# Editing a nanobody against the ArsD repressor

The surface covered by this nanobody combined a helix, an exposed strand edge and neighboring loops, offering both backbone hydrogen bonds and hydrophobic patches. It belonged to ArsD, the arsenical resistance operon trans-acting repressor of Desulfocurvibacter africanus. All structures and binding effects here are model predictions, and experiments might show something different.

Target sequence: MPNVIIDLYIPHASCPCSPARNDPKADRFNTLLLDLKEQRPGLAYRVFALNTHFAMFKTNLQVAAVLRDEGHDALPLIFVEGELRFKGSYPVREELEAVLNERENTGRLGA

Starting nanobody: QVQLQESGGGLVQPGGSLRLSCAASGTGSSLFSAGWYRQAPGKERELVASIGIFGRIKYAESVEGRFTISRDNVKNTLYLQMNSLKPEDTAMYYCRDELYGSWGQGTQVTVSS

Structure prediction before any mutation:
């Protein structure tokens, strides 16, 4: 039962059928996501790639508007509980943790 | 709800091959970071193979060179091709969506004469 869902709209999910050149920044981000999920059991992620999930990019009106206005260079788009929090680059751990801590504090105050 | 359904297990002879499949369905289901795990009786569940969002693949040392993980992002399906099977590979095999955190029910693989 997830308490916080992060939606990631990324430009491309790599095909695992070929030995891809690993981007060290991308590998670190994947590791960060898994580390955070291990530390925060209520955390879950949904990932949408432009090359396989194009319809989702059209259906989400915020995503469609950002891409129309700024082009594909605006990716990745990262939403925390439906609110766009990061655009154009993958956040580092401290940035993502700050947003998660903010949501956790807001939820406690609202309880 | 993310649901995972494994299939393809069975009884095979040593040296044989099997191909496991894991179909993901439901809201938010995506196998962009996913893996196969196994658990033999009396042992802890262990990672067999995984694929990350950006295509990085990892294998347990005991299966490297014999097993191949792959995925089809369009069909939302994860695969494990298992070749040169050994009795030590006998276990219940589980699929996991690492990002959403869901597990399948498992499929039994038995390698025996």
């Amino acid at each position: 039962m997830p308490n916080v869902i992060i939606d990631l709209y990324i430009p491309h999910a790599s095909c695992p059928c070929s030995p891809a050149r690993n981007d060290p920044k991308a590998d670190r981000f994947n590791t960060l996501l898994l580390d955070l999920k291990e530390q925060r059991p209520g955390l879950a992620y949904r990932v949408f790639a432009l090359n396989t999930h194009f319809a989702m990019f059209k259906t989400n009106l915020q995503v469609a508007a950002v891409l129309r206005d700024e082009g594909h260079d605006a990716l990745p788009l990262i939403f925390v509980e439906g609110e766009l929090r990061f655009k154009g680059s993958y956040p580092v751990r401290e940035e993502l943790e700050a947003v998660l801590n903010e949501r956790e504090n807001t939820g406690r105050l609202g309880a | 709800q993310v649901q995972l359904q494994e299939s393809g297990g069975g009884l095979v002879q040593p040296g044989g091959s099997l191909r496991l499949s894991c179909a993901a369905s439901g809201t938010g289901s995506s196998l962009f970071s996913a893996g196969w795990y196994r658990q033999a009786p009396g042992k802890e569940r262990e990672l067999v193979a995984s694929i990350g969002i950006f295509g990085r693949i990892k294998y347990a040392e005991s299966v490297e060179g014999r097993f191949t993980i792959s995925r089809d992002n369009v069909k939302n399906t994860l695969y494990l091709q298992m070749n040169s099977l050994k009795p030590e590979d006998t276990a219940m095999y589980y699929c996991r969506d690492e990002l959403y955190g869901s597990w399948g029910q498992g499929t039994q693989v038995t390698v025996s004469s």

Residues are numbered sequentially along each chain, not by an antibody scheme. At the start, the binder's CDR1 loop rested F32 against target A13, V47, A49 and H53. CDR2 met the target helix at A26, D27 and N30, while CDR3 lay along the target strand around Y45. Each mutant carried edits to the binder and was compared with the baseline, the best design up to that point.

## 1. I51V + G55E

I51V + G55E scored far below the baseline. These CDR2 positions had only grazed target P16 and S14, respectively, yet the mutant could not be placed with confidence. Glutamate may have crowded the loop, but neither edit was tested alone.

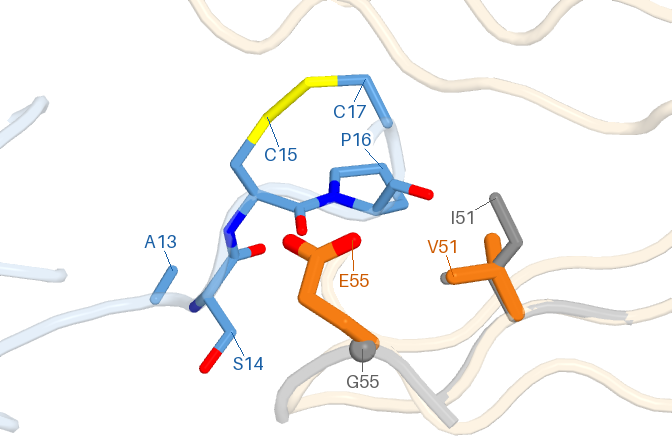
I51V + G55E overlaid on the earlier pose near target S14 and P16, with old side chains gray, new ones orange and target residues blue. Only one of the repeated predictions is pictured each time, with dashes for its possible hydrogen bonds; some don't hold up in repeat predictions, and the text doesn't count them.

## 2. I57F

I57F was a large predicted loss. Binder I57, in CDR2, had no consistent contact with the target, and phenylalanine left the binding pose uncertain. The contacts did not explain this result.

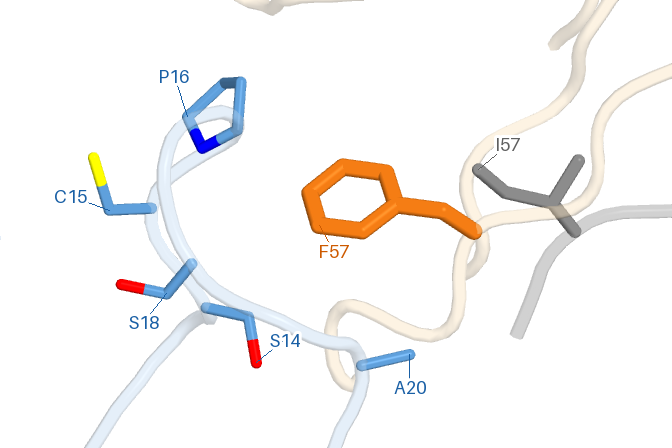
I57F beside target S14, P16 and S18.

## 3. G101S

With G101S, the nanobody ranked lower. This CDR3 glycine had brushed target K37, and the serine version had no reliable pose. Glycine allows backbone angles that other residues resist, which this loop may have needed.

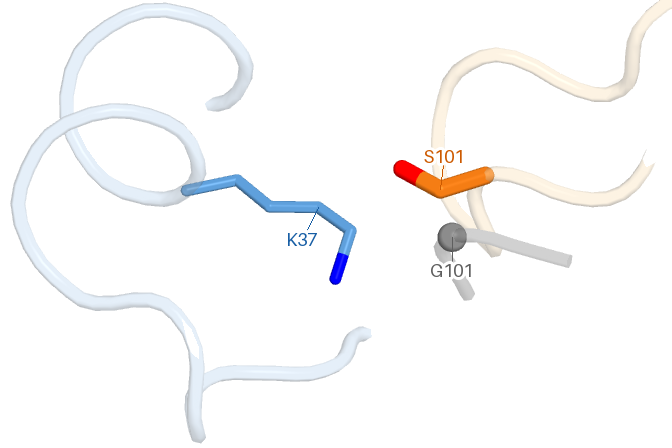
G101S next to target K37.

## 4. G28D + L99I

G28D + L99I was much less likely to bind, by the model, and gave no convincing complex. Binder G28 had skimmed target R46, while binder L99 had sat against target L33 and Y45, hydrogen bonding to the latter backbone to backbone. Isoleucine branches closer to the backbone and might have disturbed that fit, though the aspartate could also have been responsible.

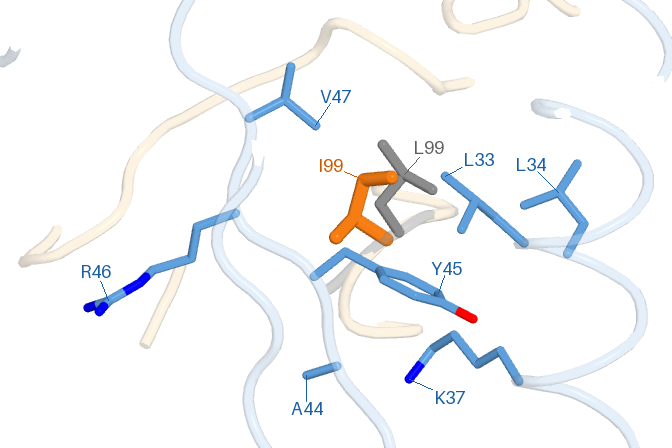
L99I overlaid on the earlier pose near target L33 and Y45.

## 5. G28R

G28R was predicted to impair binding severely. The CDR1 glycine had made only glancing contact with target R46, and the mutant found no dependable pose. Repulsion between the two arginines was one plausible cause.

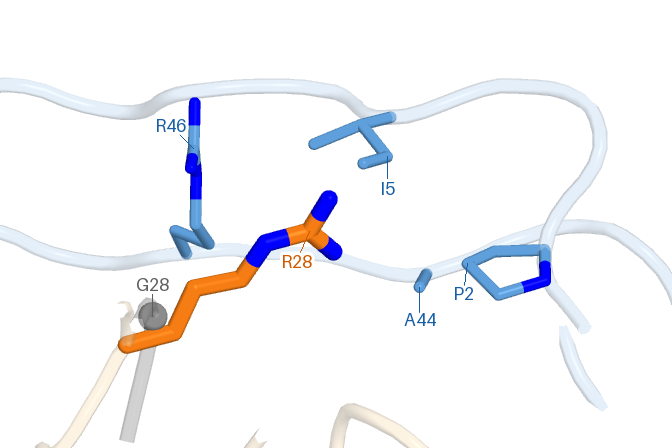
G28R overlaid on the earlier pose near target A44 and R46.

## 6. S30R

S30R ranked far lower than the baseline. Binder S30 had lightly touched target V47, whereas the arginine version could not be positioned reliably. A long, charged side chain may have been hard to accommodate beside the strand.

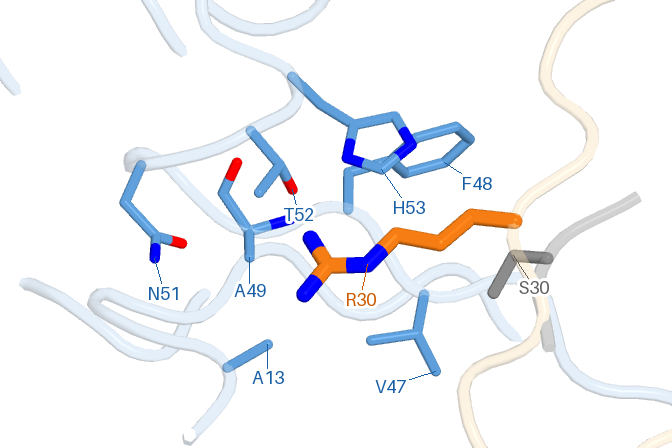
S30R superimposed on the earlier pose by target V47, F48 and H53.

## 7. S30I + F54H

S30I + F54H brought a large predicted loss and no trustworthy pose. Binder S30 had grazed target V47, while binder F54 had leaned on target A26 and Y90, its backbone hydrogen bonding to target S14. One edit removed a hydroxyl and the other made a ring more polar, and their effects could not be separated.

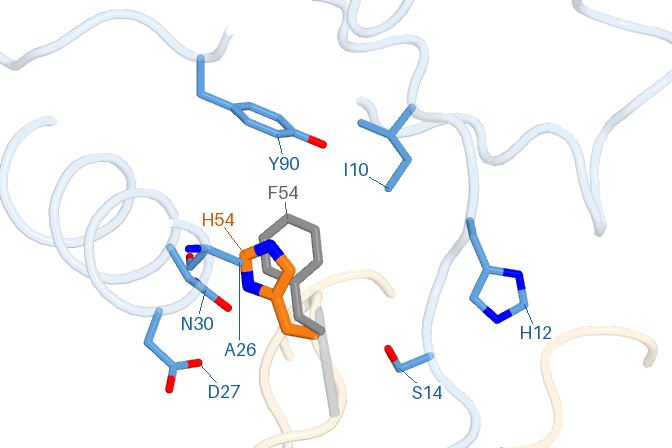
F54H overlaid on the earlier pose near target S14, A26 and Y90.

## 8. S33A

S33A scored far below the baseline. Binder S33 had been just within reach of target N30 and L34, and alanine left the complex unresolved. Because the edit removed only a hydroxyl, that polar group probably mattered more than its faint contacts suggested.

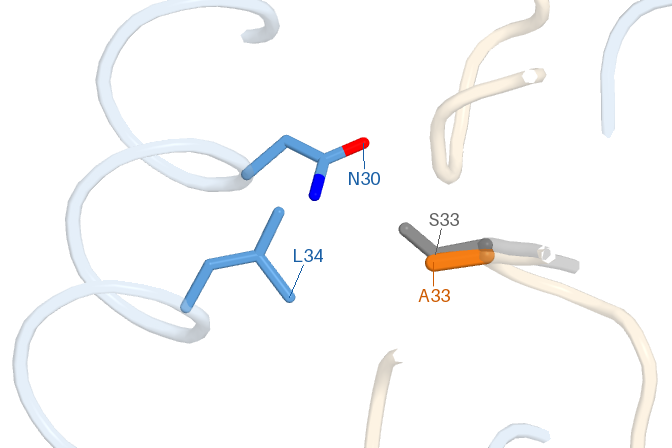
S33A superimposed on the earlier pose by target N30 and L34.

## 9. F54G

F54G scored far above the baseline and replaced it. The ring's contacts with target A26 and Y90 disappeared, but the glycine backbone hydrogen bonded to target D27 and to the backbone of target D23.

Its neighbors adjusted too. The backbones of binder I53 and G55 gained hydrogen bonds to target D27, and I53 settled against target A26, although binder R56 lost its salt bridge to D27. Removing the ring apparently let CDR2 wrap around the aspartate, whose carboxylate is a good partner for backbone NH groups.

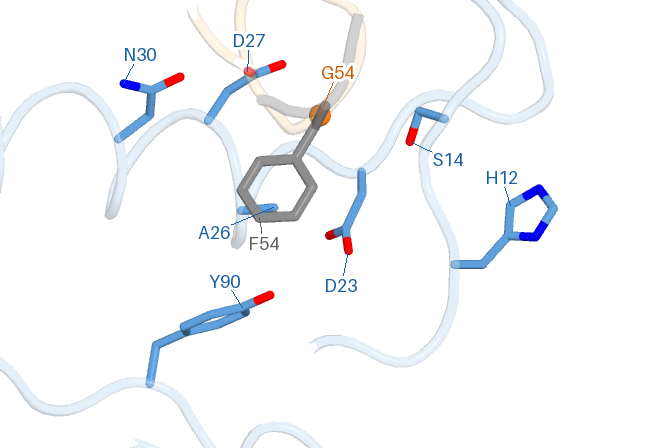
F54G among target D23, A26, D27 and Y90.

## 10. G28W

G28W was predicted to improve binding and joined F54G in the baseline. Where glycine had only skimmed target V47 and F48, tryptophan lay against target R46, F48 and M56. Its broad, uncharged ring likely suited these aromatic and long side chains. Size alone seemed insufficient, given how arginine had fared here.

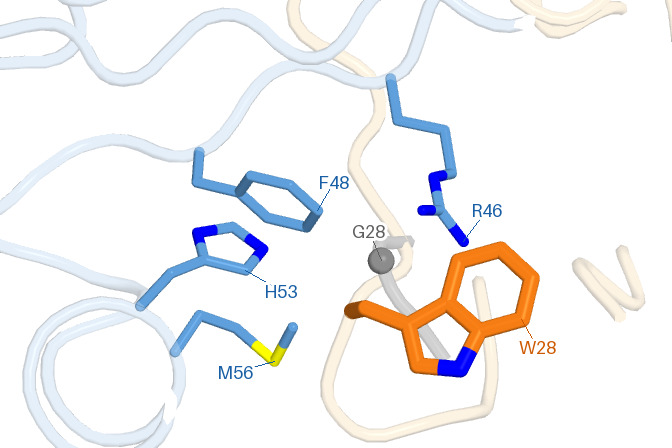
G28W with target R46, F48 and M56.

## 11. G54D + L99M

A large predicted loss followed G54D + L99M, and no credible pose emerged. The backbone of binder G54 had bonded to target S14, D23 and D27, while binder L99 had nestled against target L33, L34 and Y45. An aspartate beside two target aspartates looked unfavorable, but methionine's share was unknown.

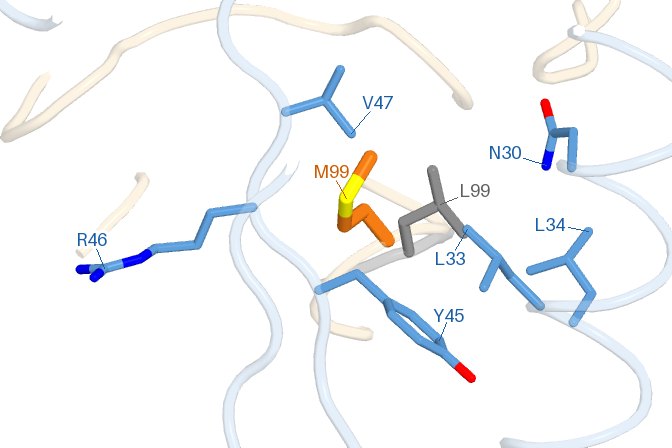
L99M overlaid on the earlier pose near target L33, L34 and Y45.

## 12. L99H + Y100T

L99H + Y100T ranked far lower. Histidine touched target Y45 and V47 but gave up leucine's contacts with target L33 and L34. Threonine only brushed target K37 and Y45, where tyrosine had covered target A44 and R46. Both positions lost their backbone bonds to target Y45. Binder I53 gained contact with target V47, apparently too little to offset the loosening of CDR3.

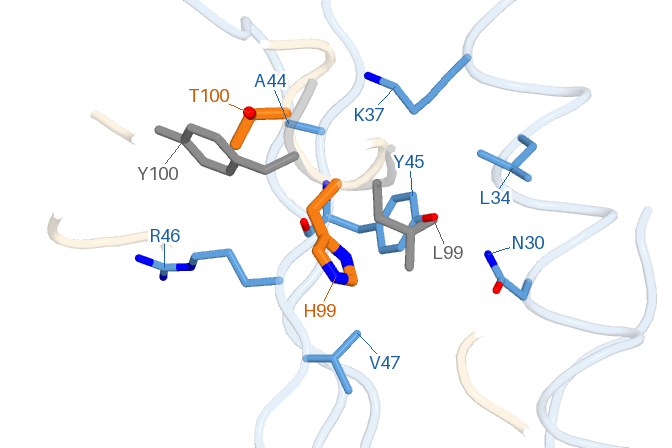
L99H + Y100T beside target L34, K37, Y45 and R46.

## 13. I53E

I53E made the nanobody much less likely to bind, by the model. The isoleucine had rested on target A26 and N30, with backbone bonds to target D27 and N30, whereas glutamate yielded no reliable pose. It probably sacrificed nonpolar packing while bringing a negative charge close to that aspartate.

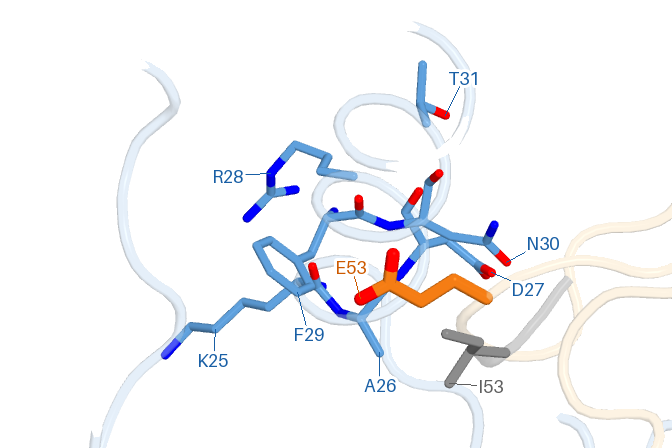
I53E superimposed on the earlier pose by target A26, D27 and N30.

## 14. S33D + R56Y

S33D + R56Y was predicted to impair binding greatly, and its placement was uncertain. In the baseline, binder S33 hydrogen bonded to target N30, and binder R56 met target D27 through packing and a backbone bond. Both edits made the binder more negative near an acidic patch, a possible cause that singled out neither.

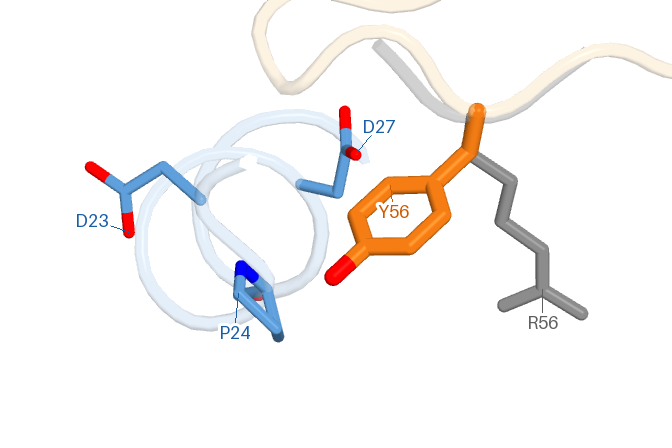
R56Y overlaid on the earlier pose near target D23 and D27.

## 15. I51Y

I51Y scored far below the baseline. Binder I51 had by now come to rest against target P16, and the tyrosine version gave no convincing complex. The larger ring may not have fitted beside that target loop.

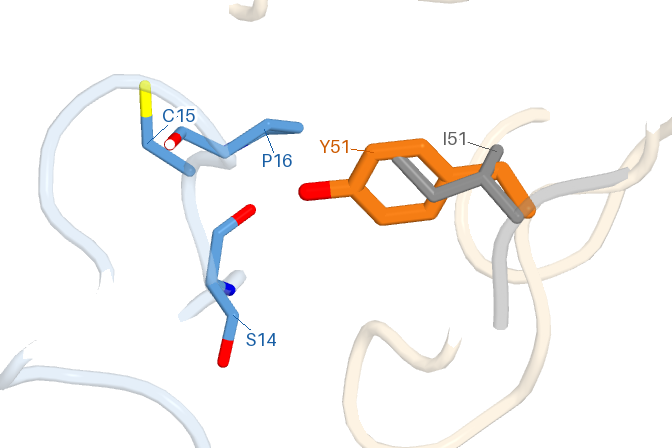
I51Y superimposed on the earlier pose by target S14, C15 and P16.

## 16. F32A + I57L

F32A + I57L was a predicted gain, and both edits entered the baseline. Binder F32 had touched target A13, V47, F48, A49 and H53, of which alanine kept only V47. Binder I57 had contacted target P16, while leucine had no steady partner.

CDR1 contacts shifted as well. The backbones of binder G26 and W28 gained hydrogen bonds to target H53, and binder T27 took over from W28 against target M56. Binder S29 lost its backbone bond to target H53, and binder S30 its bond to target V47. The smaller alanine may have let the loop reseat, but neither edit could be credited alone.

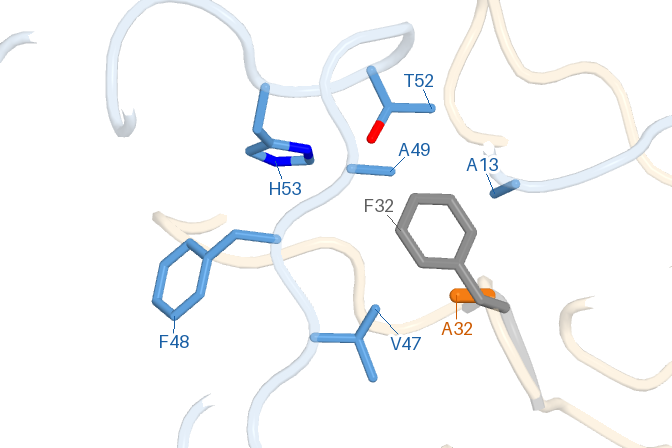
F32A with target A13, V47, F48 and H53.

## 17. G26V

With G26V, the design ranked far lower. The glycine backbone had hydrogen bonded to target H53, and valine left no dependable pose. Its branched side chain may have prevented the loop shape behind that bond.

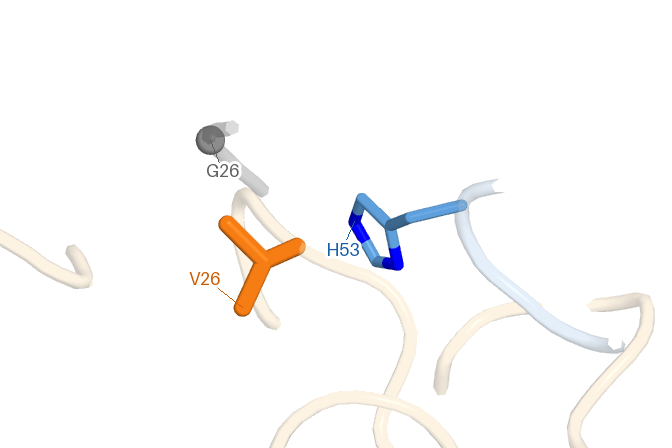
G26V overlaid on the earlier pose near target H53.

## 18. Y100D

Y100D was less likely to bind, by the model. Tyrosine had spread across target P2, A44 and R46, with backbone bonds to target K37 and Y45, while aspartate merely grazed K37. CDR1 also lost its new contacts with target H53 and M56, although binder N73 gained one with target A13. Aromatic surface seemed more useful here than a negative charge, despite the basic residues nearby.

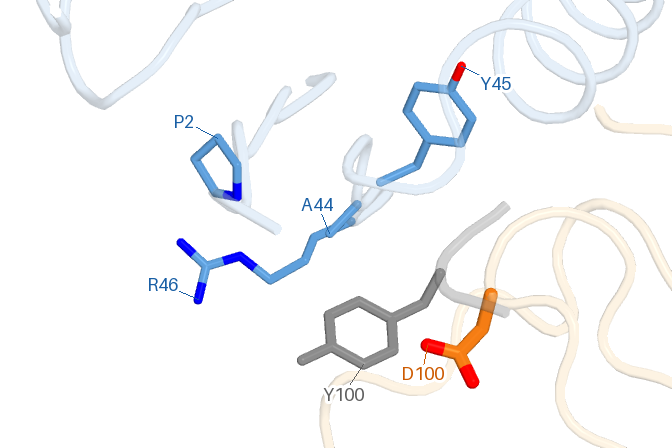
Y100D beside target P2, A44, Y45 and R46.

## 19. G54F

G54F, a return to the starting residue, scored below the baseline. The ring touched target A26, but glycine's backbone bonds to target S14, D23 and D27 vanished. Binder I53 lost its contact with target A26 and its bond to D27, and binder G26 its bond to target H53. This supported the idea that a side chain here obstructed the close fit of CDR2.

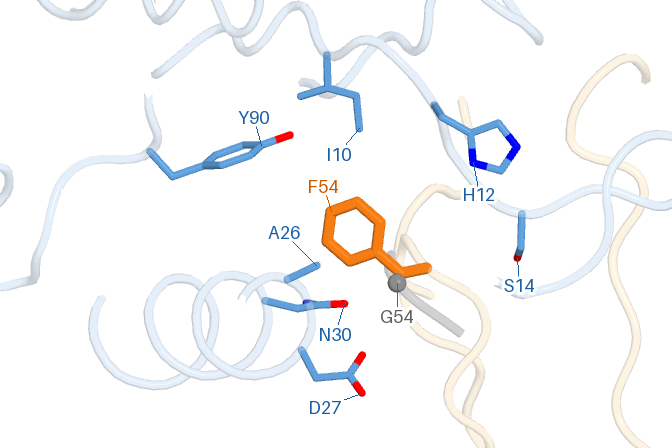
G54F among target S14, A26 and D27.

## What the predictions favor on ArsD

The best design was mutant 16, carrying G28W + F32A + F54G + I57L. It ranked far higher than the starting nanobody, and its interface was predicted with confidence.

Final sequence: QVQLQESGGGLVQPGGSLRLSCAASGTWSSLASAGWYRQAPGKERELVASIGIGGRLKYAESVEGRFTISRDNVKNTLYLQMNSLKPEDTAMYYCRDELYGSWGQGTQVTVSS

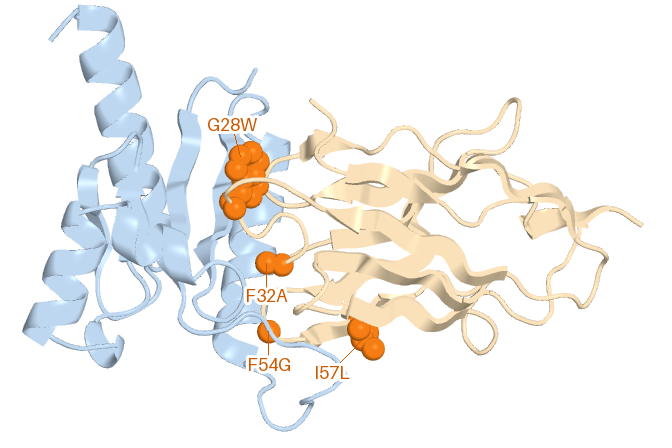
The final complex, with the target pale blue, the binder pale orange and side chains that differ from the start as orange spheres.

At the target helix, the predictions favor a CDR2 that binds largely through its backbone. Binder positions 53 to 56 all hydrogen bonded to target D27, with nonpolar isoleucine preferred at 53 and glycine at 54. Nearby, the small hydroxyl side chain of binder S33 met target N30, and framework R71 and N73 bonded to the backbone of target S14.

Along the target strand, they favor backbone pairing flanked by hydrophobic and aromatic side chains. Binder L99 and Y100 paired with target Y45, the leucine reaching target L33 and L34 and the tyrosine covering target A44 and R46. Binder S29 paired with target V47, and binder W28 supplied a broad ring for target R46 and F48. Alanine sufficed at binder position 32, at least alongside I57L.

The predictions argue against acidic residues at binder positions 53 and 100, arginine at 28 or 30, aromatic rings at 51, 54 or 57, and the replacements tried for glycines 26 and 101. Several of those positions hardly touched the target, so sparse contact was a poor sign that a residue could be changed freely.